Student: What surface does this 71-residue minibinder cover on its target, the bacterial tRNA threonylcarbamoyladenosine biosynthesis protein TsaE?

The target sequence is: MSARAFTSNSEADTRAIASRLAAGLAPGVVLLLSGDLGAGKTVFVRGLAEGLGIMADQVTSPTFTLVHEYRGGRLPLIHVDLYRLDRADLDDIGLDQDLAGTGVTAVEWPERLIRRHAGAVAIHLTDLGANRRTVTVEQSGGWPQTSP

The starting binder is: RFYRIEFGNFTIYIPKEGKSIEELKSEEFQEEIREILRRYARSPTFRIRFSEDVPEEIKELVRELAREVLQ

A model of the two together, with the target as the first chain:
């Protein structure tokens, strides 16, 4: 398991971090985005969209609808928000190989998941106030670094 | 399984389990659909497509909101 931390001083910084990470993402990767409300999870997803070349300047969290899909970039971006669910299994809600395997899947509120997804990348955003954040990236294999 | 509603290159997936017709008619859902329409309806290739299993009442609601937004 390896971890890297970045400091962001603005929404634009958060998007730039996400955009740079998106450049190396392969089809089927799952990103688990944790952090409190207002910590910047949706801003991070906008950065992912930008890095994939998706024209999605209005990415919004799909809290009610659960899943939004954006096409038109290098890979589809599948944006999932589990906030309203008590317990979730991505297979049970239909994010199996057919939907999630073709693109980049970004999951907000992954604490609701009842099982760990092997190969998922954990992204944790910690709000430091004044539009500053720490972005921590933890990898357990299957993305540019394997764990030590 | 999902209900699927396509707005051009943007698609929403609504889980069938745990969603009642009344929730899909809620003001929260309606406002979300209005926001999507305001954002995406300007595209010359814009079109709305529904999966066949979307309840007719919900299809009618979305079409009405589209007419409202595009006035």
């Amino acid at each position: 398991m390896s971890a890297r931390a970045f400091t962001s001083n603005s929404e634009a910084d958060t998007r730039a971090i996400a955009s740079r990470l998106a450049a190396g993402l392969a089809p089927g990767v799952v990103l688990l985005l944790s952090g409190d409300l207002g910590a910047g999870k949706t801003v991070f997803v906008r950065g992912l969209a930008e890095g994939l070349g998706i024209m999605a300047d209005q990415v919004t969290s799909p809290t009610f609808t659960l899943v939004h899909e954006y096409r038109g970039g290098r890979l589809p971006l599948i944006h999932v928000d589990l906030y309203r669910l008590d317990r979730a299994d991505l297979d049970d809600i239909g994010l199996d190989q057919d939907l999630a395997g073709t693109g980049v899947t970004a999951v907000e509120w992954p604490e609701r998941l009842i099982r760990r997804h092997a190969g998922a990348v954990a992204i944790h955003l910690t709000d430091l106030g004044a539009n500053r954040r720490t972005v921590t990236v933890e990898q357990s294999g299957g993305w540019p670094q394997t764990s030590p | 399984r999902f209900y699927r509603i396509e707005f051009g290159n943007f698609t929403i997936y609504i889980p069938k389990e745990g969603k009642s017709i009344e929730e899909l008619k809620s003001e929260e859902f309606q406002e979300e659909i209005r926001e999507i329409l305001r954002r995406y309806a300007r595209s010359p290739t814009f079109r709305i497509r529904f999966s066949e299993d979307v309840p007719e009442e919900i299809k009618e609601l979305v079409r009405e909101l589209a007419r409202e937004v595009l006035q």

Tutor: It covers an exposed target strand, Val67 to Tyr70, and the preceding stretch from Gln58 to Leu66. The binder's second strand pairs with that strand through backbone hydrogen bonds, while a loop and two helices face the preceding stretch. All structures and outcomes here come from computation, not from experiment. Each variant is compared with the parent, meaning the best design so far.

Student: Can you tell me whether p.Thr11Val with p.Lys19Met improves or worsens binding?

Tutor: Neither; the pair is predicted to be neutral, so the parent stays. On the binder's second strand, Val11 keeps the backbone pairing with target Glu69 and adds contact with target Arg71. In the binder's loop, Met19 gives up lysine's hydrogen bond to the backbone of target Phe64 but rests against that residue instead, which may be an even trade.

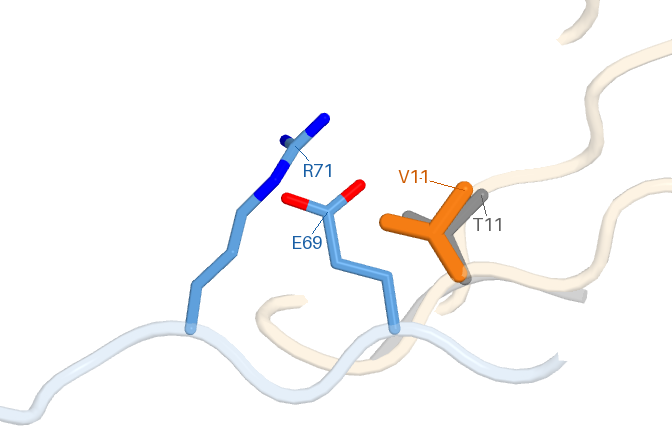
The p.Thr11Val site, with the old side chain gray, the new one orange, and target Glu69 and Arg71 blue. Dashes in these pictures mark polar contacts in a single prediction; a bond that most other predictions lack is treated as absent in the text.

Student: Does p.Tyr13Asn with p.Arg39Asn make it bind better?

Tutor: No, it is predicted to bind worse. Binder Asn13 keeps the strand pairing and a hydrogen bond to target Glu69, but loses the ring's packing against target Glu69 and Leu99. In the binder's second helix, Asn39 reaches target Gln58 but no longer Thr60. Both shorter side chains cover less surface, and either could be responsible.

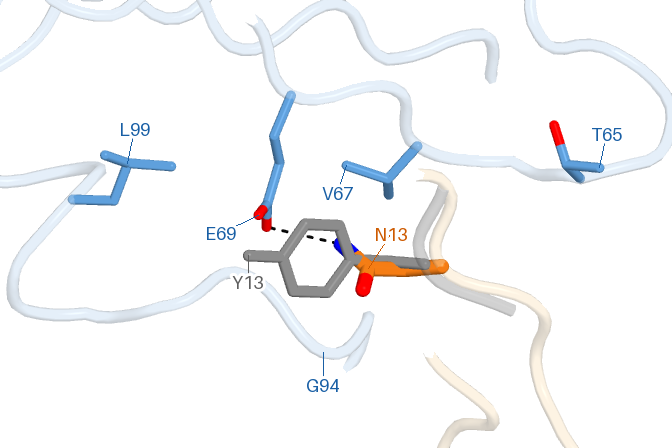
The p.Tyr13Asn site with target Val67, Glu69 and Leu99.

Student: I'm thinking about p.Lys19Glu. Is it worth it?

Tutor: Probably not; binding is predicted to fall. Binder Glu19 cannot donate lysine's hydrogen bond to the backbone of target Phe64, and hardly reaches that residue. Unlike methionine, it offers no packing in exchange, which probably explains the loss.

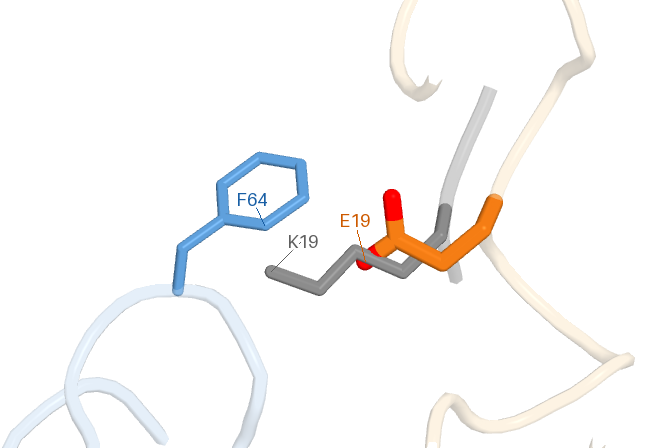
The p.Lys19Glu site beside target Phe64.

Student: Do p.Phe10Met and p.Tyr40His together improve or worsen binding?

Tutor: They improve predicted binding, and this variant becomes the parent. Binder Met10 lies against target His68 and Tyr70, as phenylalanine does. In the second helix, binder Tyr40 only grazes target Tyr70, whereas His40 settles against target Gln58. Binder Lys19, Phe29 and Glu32 also gain contacts at target Phe64 or Thr65. The helix may sit better, but neither substitution can be credited alone.

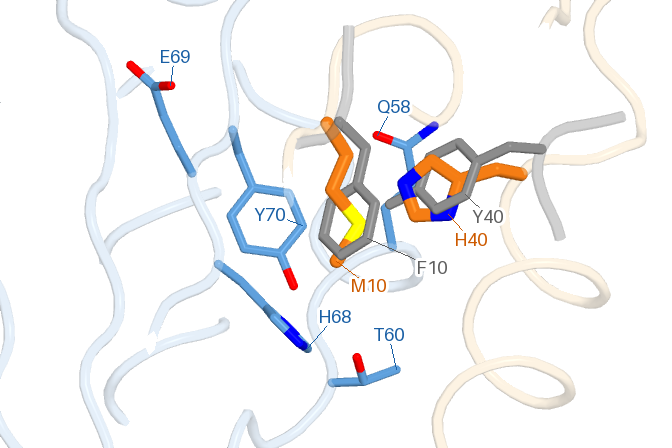
The p.Phe10Met and p.Tyr40His sites with target Gln58, His68 and Tyr70.

Student: Does p.Glu23Ser make this new parent bind better?

Tutor: No, predicted binding stays about the same, and the substitution is not kept. Position 23, in the binder's first helix, only skims target Phe64 with either side chain.

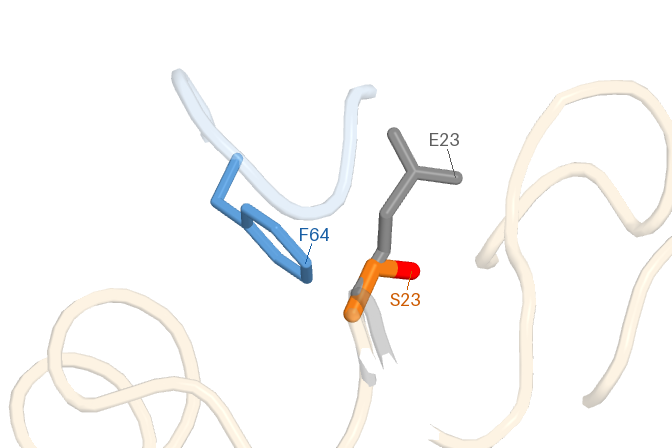
The p.Glu23Ser site near target Phe64.

Student: Is p.Glu32His worth making?

Tutor: Not for binding; no change is expected. From the second helix, binder Glu32 hydrogen-bonds to target Thr65, His68 and the backbone of Phe64. Histidine loses the backbone bond but keeps the others, which apparently suffices.

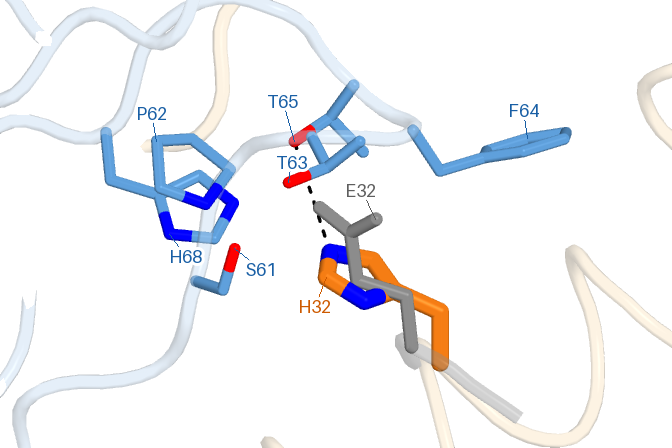
The p.Glu32His site with target Phe64, Thr65 and His68.

Student: And does p.Glu32Gln improve or worsen binding?

Tutor: Neither; it looks neutral in the prediction. Binder Gln32 stays against target Thr65 and shifts its hydrogen bonds to the backbone of target Ser61 and Thr65. This polar patch seems to accept several bonding arrangements without requiring a negative charge.

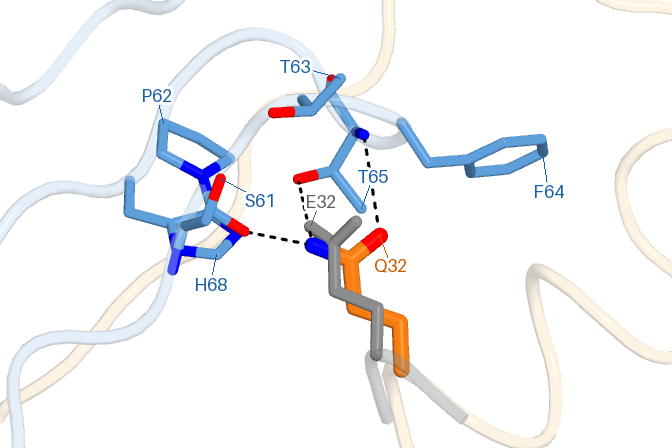
The p.Glu32Gln site with target Ser61, Thr65 and His68.

Student: Does p.Met10Glu with p.His40Tyr strengthen binding?

Tutor: No, modelled binding is worse. Binder Glu10 still touches target Tyr70, but hydrogen-bonds to target His68 instead of packing against it, and binder Glu32 loses its own bond to that histidine. The restored binder Tyr40 hydrogen-bonds to target Gln58. A carboxylate may be costly where a nonpolar side chain fits, though the reversion could also contribute.

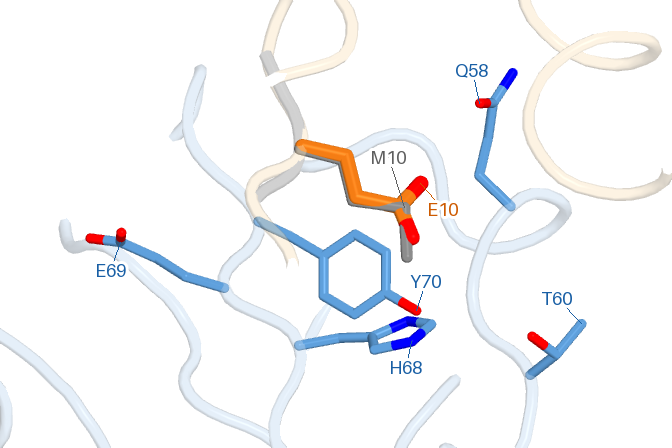
The p.Met10Glu site with target His68 and Tyr70.

Student: Would p.Ile12Pro be worthwhile?

Tutor: Not for binding, which is predicted to hold level. Binder Ile12 leans on target His68, while Pro12 leans on target Thr65. Proline often disrupts strands, but the backbone bonds to the target strand come from binder positions 11 and 13, which may explain the tolerance.

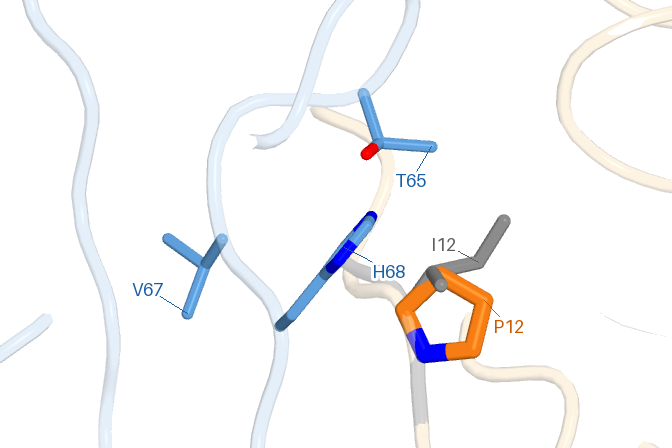
The p.Ile12Pro site with target Thr65, Val67 and His68.

Student: Can you tell me whether p.Phe29Met with p.His40Thr helps or hurts?

Tutor: Neither; computed binding is about the same. Both sit in the binder's second helix, where Met29 preserves the packing against target Phe64 and Thr65, and Thr40 that against target Gln58. The replacements seem to do much the same jobs.

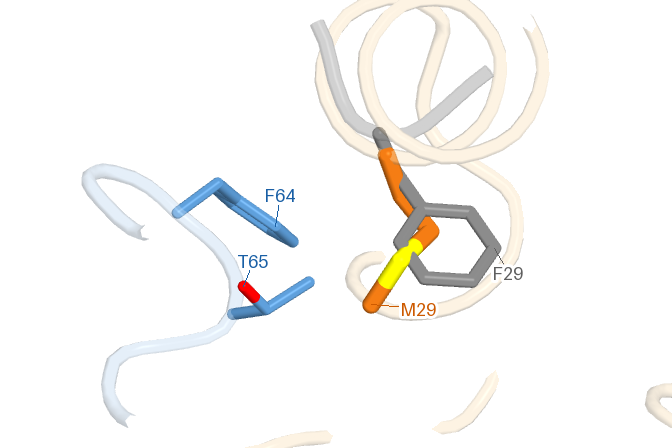
The p.Phe29Met site with target Phe64 and Thr65.

Student: Does p.Phe2Trp with p.Ile36Lys make it bind better?

Tutor: No, it is predicted to bind far worse. On the binder's first strand, Trp2 keeps contact with target Ile93 and trades Gly94 for Val67. In the second helix, binder Lys36 still lies against target His68 and adds a hydrogen bond to target Thr60. However, binder Arg1 and Glu32 lose their bonds to target Asp92 and His68, respectively. Extra bulk or a partly buried charge could be at fault, but the contacts don't explain so large a drop.

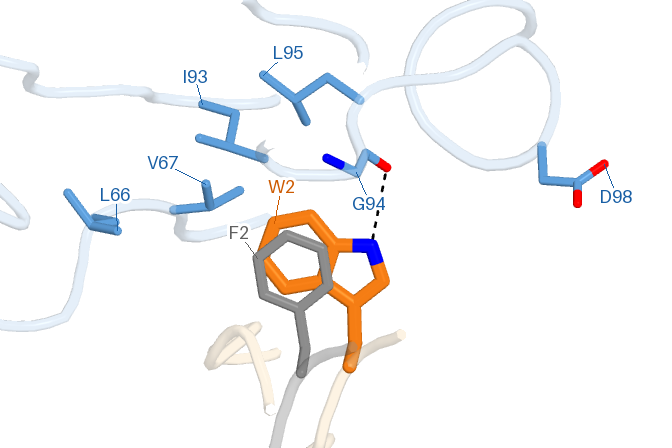
The p.Phe2Trp site with target Val67, Ile93 and Gly94.

Student: I'm considering p.Arg39Asn by itself. Is it worth it?

Tutor: Not for binding; no change is expected. Binder Asn39 removes a positive charge near target Arg46 and keeps the hydrogen bond to the backbone of target Asp57, but gives up packing against target Gln58 and Thr60. These effects may cancel. That hints that p.Tyr13Asn drives the earlier paired loss, although the parent differs.

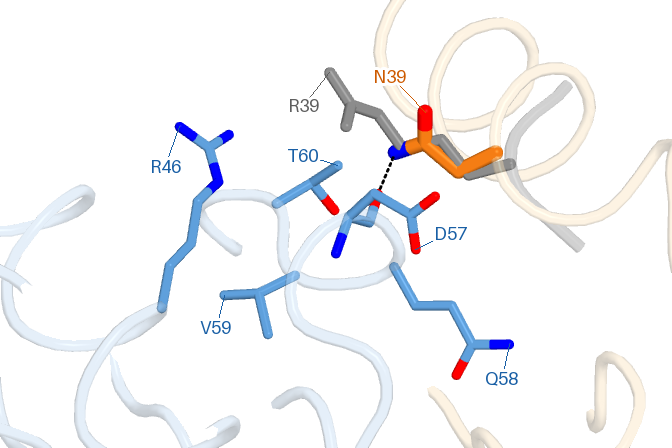
The p.Arg39Asn site with target Arg46, Asp57, Gln58 and Thr60.

Student: Does p.Glu32Asp with p.Arg39Lys improve or worsen binding?

Tutor: It worsens predicted binding. The shorter binder Asp32 holds on to target Phe64 and Thr65 but misses His68. Binder Lys39 remains near the like charge of target Arg46 while losing the bond to target Asp57. Since Gln32 also lacks the histidine bond at no evident cost, that loss alone is an unlikely explanation.

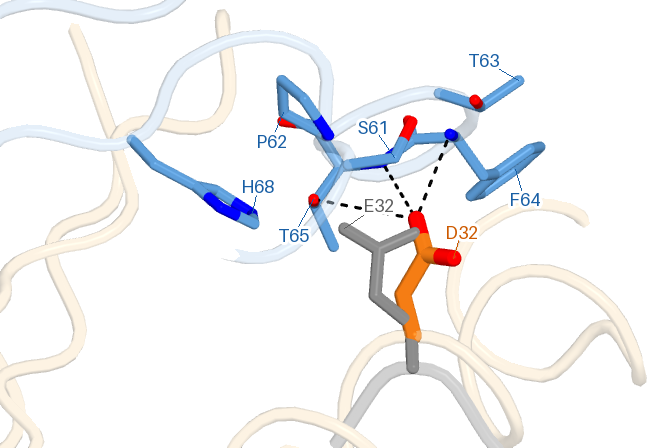
The p.Glu32Asp site with target Phe64, Thr65 and His68.

Student: Does p.Lys19Tyr make it bind better?

Tutor: Yes, predicted binding goes up, and this variant becomes the parent. Binder Tyr19 keeps lysine's hydrogen bond and packing at target Phe64, then extends across target Thr65, Leu66 and Arg84, hydrogen-bonding to the arginine too. That arginine's salt bridge moves from binder Glu28 to Glu23. A broad ring with a polar tip seems well suited to this partly nonpolar, partly polar surface.

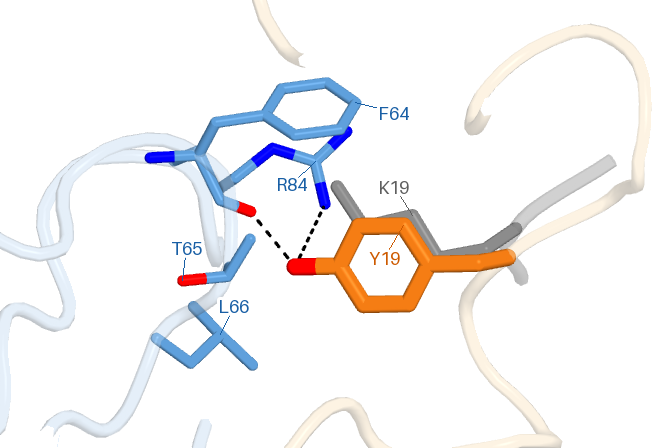
The p.Lys19Tyr site with target Phe64, Thr65, Leu66 and Arg84.

Student: Is p.Phe29Arg with p.His40Tyr worth making?

Tutor: Probably not; binding is predicted to fall sharply. Binder Arg29 hydrogen-bonds to the backbone of target Phe64 but loses contact with Thr65, and binder Tyr19 loses its hold on Phe64. Binder Tyr40 scarcely reaches target Gln58, whereas histidine bonds to its backbone and also touches target Tyr70. Arginine may displace Tyr19, but both variants that restore Tyr40 fare worse, so the blame may be shared.

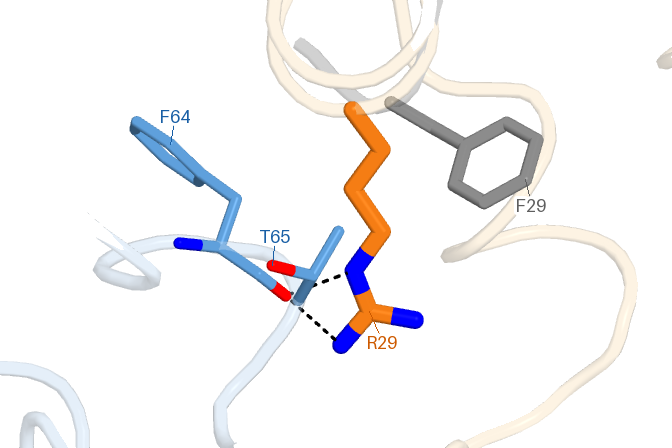
The p.Phe29Arg site with target Phe64 and Thr65.

Student: On this parent, does p.Glu23Ser improve or worsen binding?

Tutor: Neither; it is predicted to be neutral, so the parent stays. Binder Ser23 cannot make glutamate's salt bridge with target Arg84, which suggests that the bridge contributes little, as is common for charge pairs exposed to water.

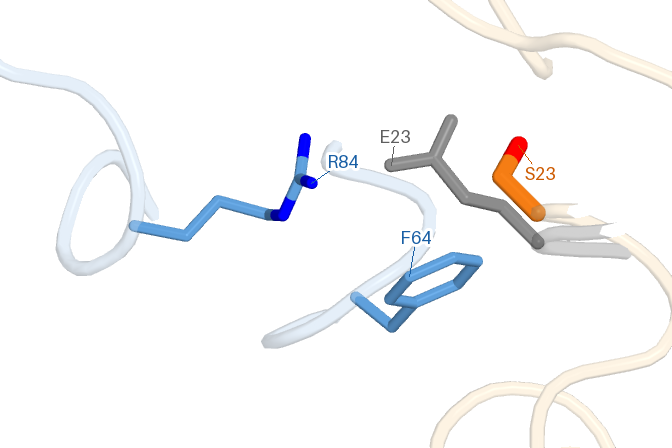
The p.Glu23Ser site with target Phe64 and Arg84.

Student: Does p.Tyr13Arg give better binding?

Tutor: No, modelled binding stays about the same. Binder Arg13 retains the backbone pairing and packing with target Val67. It exchanges the contacts at target Glu69 and Leu99 for a salt bridge with target Asp98, which may compensate.

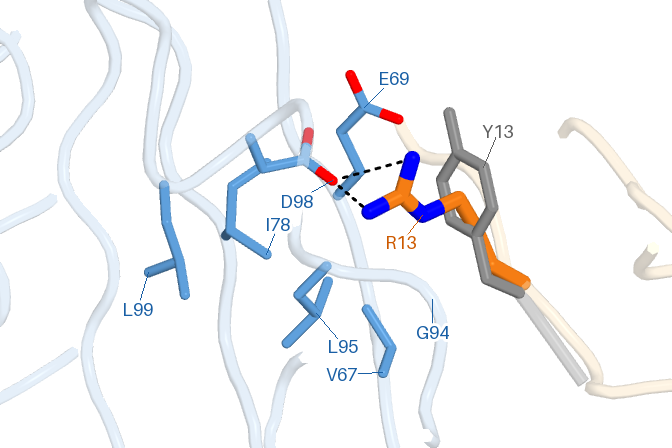
The p.Tyr13Arg site with target Val67, Glu69, Asp98 and Leu99.

Student: What about p.Tyr13Phe? Is that worth it?

Tutor: Not for binding; no change is expected. Binder Phe13 still lies across target Val67 and Glu69, though it loses the hydrogen bond to Glu69 and the contact with target Leu99. The hydroxyl appears dispensable when the ring remains.

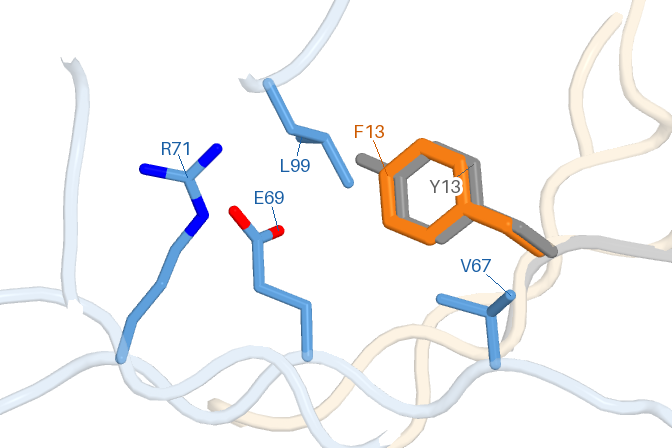
The p.Tyr13Phe site with target Val67, Glu69 and Leu99.

Student: Can you tell me whether p.Phe2Thr with p.Glu23Ser improves or worsens binding?

Tutor: It improves predicted binding, and both substitutions are kept. Binder Phe2 rests on target Ile93 and Gly94, whereas Thr2 only brushes Gly94, and binder Pro15 now meets Ile93. Binder Ser23 again gives up the salt bridge with target Arg84. Because p.Glu23Ser alone is neutral on this parent, the gain probably depends on p.Phe2Thr. A smaller side chain may let the neighboring strand settle closer.

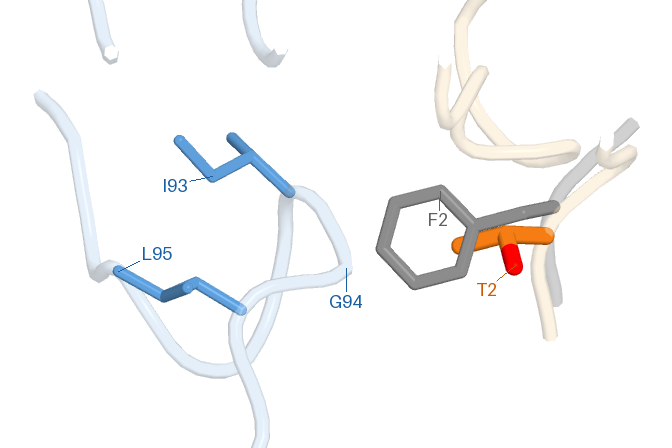
The p.Phe2Thr site with target Ile93, Gly94 and Leu95.

Student: Which design is best overall?

Tutor: That variant, which carries p.Phe2Thr, p.Phe10Met, p.Lys19Tyr, p.Glu23Ser and p.Tyr40His. It is predicted to bind far better than the starting binder, and its interface is modelled with confidence.

Its sequence is: RTYRIEFGNMTIYIPKEGYSIESLKSEEFQEEIREILRRHARSPTFRIRFSEDVPEEIKELVRELAREVLQ

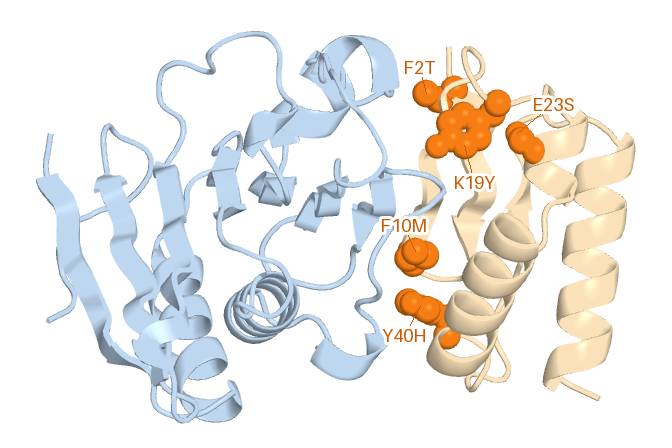
The whole final complex, with the target pale blue, the binder pale orange, and side chains that differ from the start as orange spheres.

Student: So what does this target want from a binder?

Tutor: The predictions favor a strand whose backbone, at binder positions 9, 11 and 13, pairs with target Arg71, Glu69 and Val67. Along it, they favor a nonpolar side chain at binder position 10, over target His68 and Tyr70, and an aromatic ring or arginine at 13.

Around target Phe64 and Thr65, they favor tyrosine at binder position 19, phenylalanine or methionine at 29, and a hydrogen-bonding residue such as glutamate, glutamine or histidine at 32. Histidine at binder position 40 suits target Gln58, with threonine apparently tolerated, and a small residue seems preferable at position 2.

They argue against glutamate at binder position 19. Less certainly, since these substitutions come in pairs, they also disfavor charge at binder positions 10, 29 and 36, tryptophan at 2, tyrosine at 40, and short side chains at 13 and 32.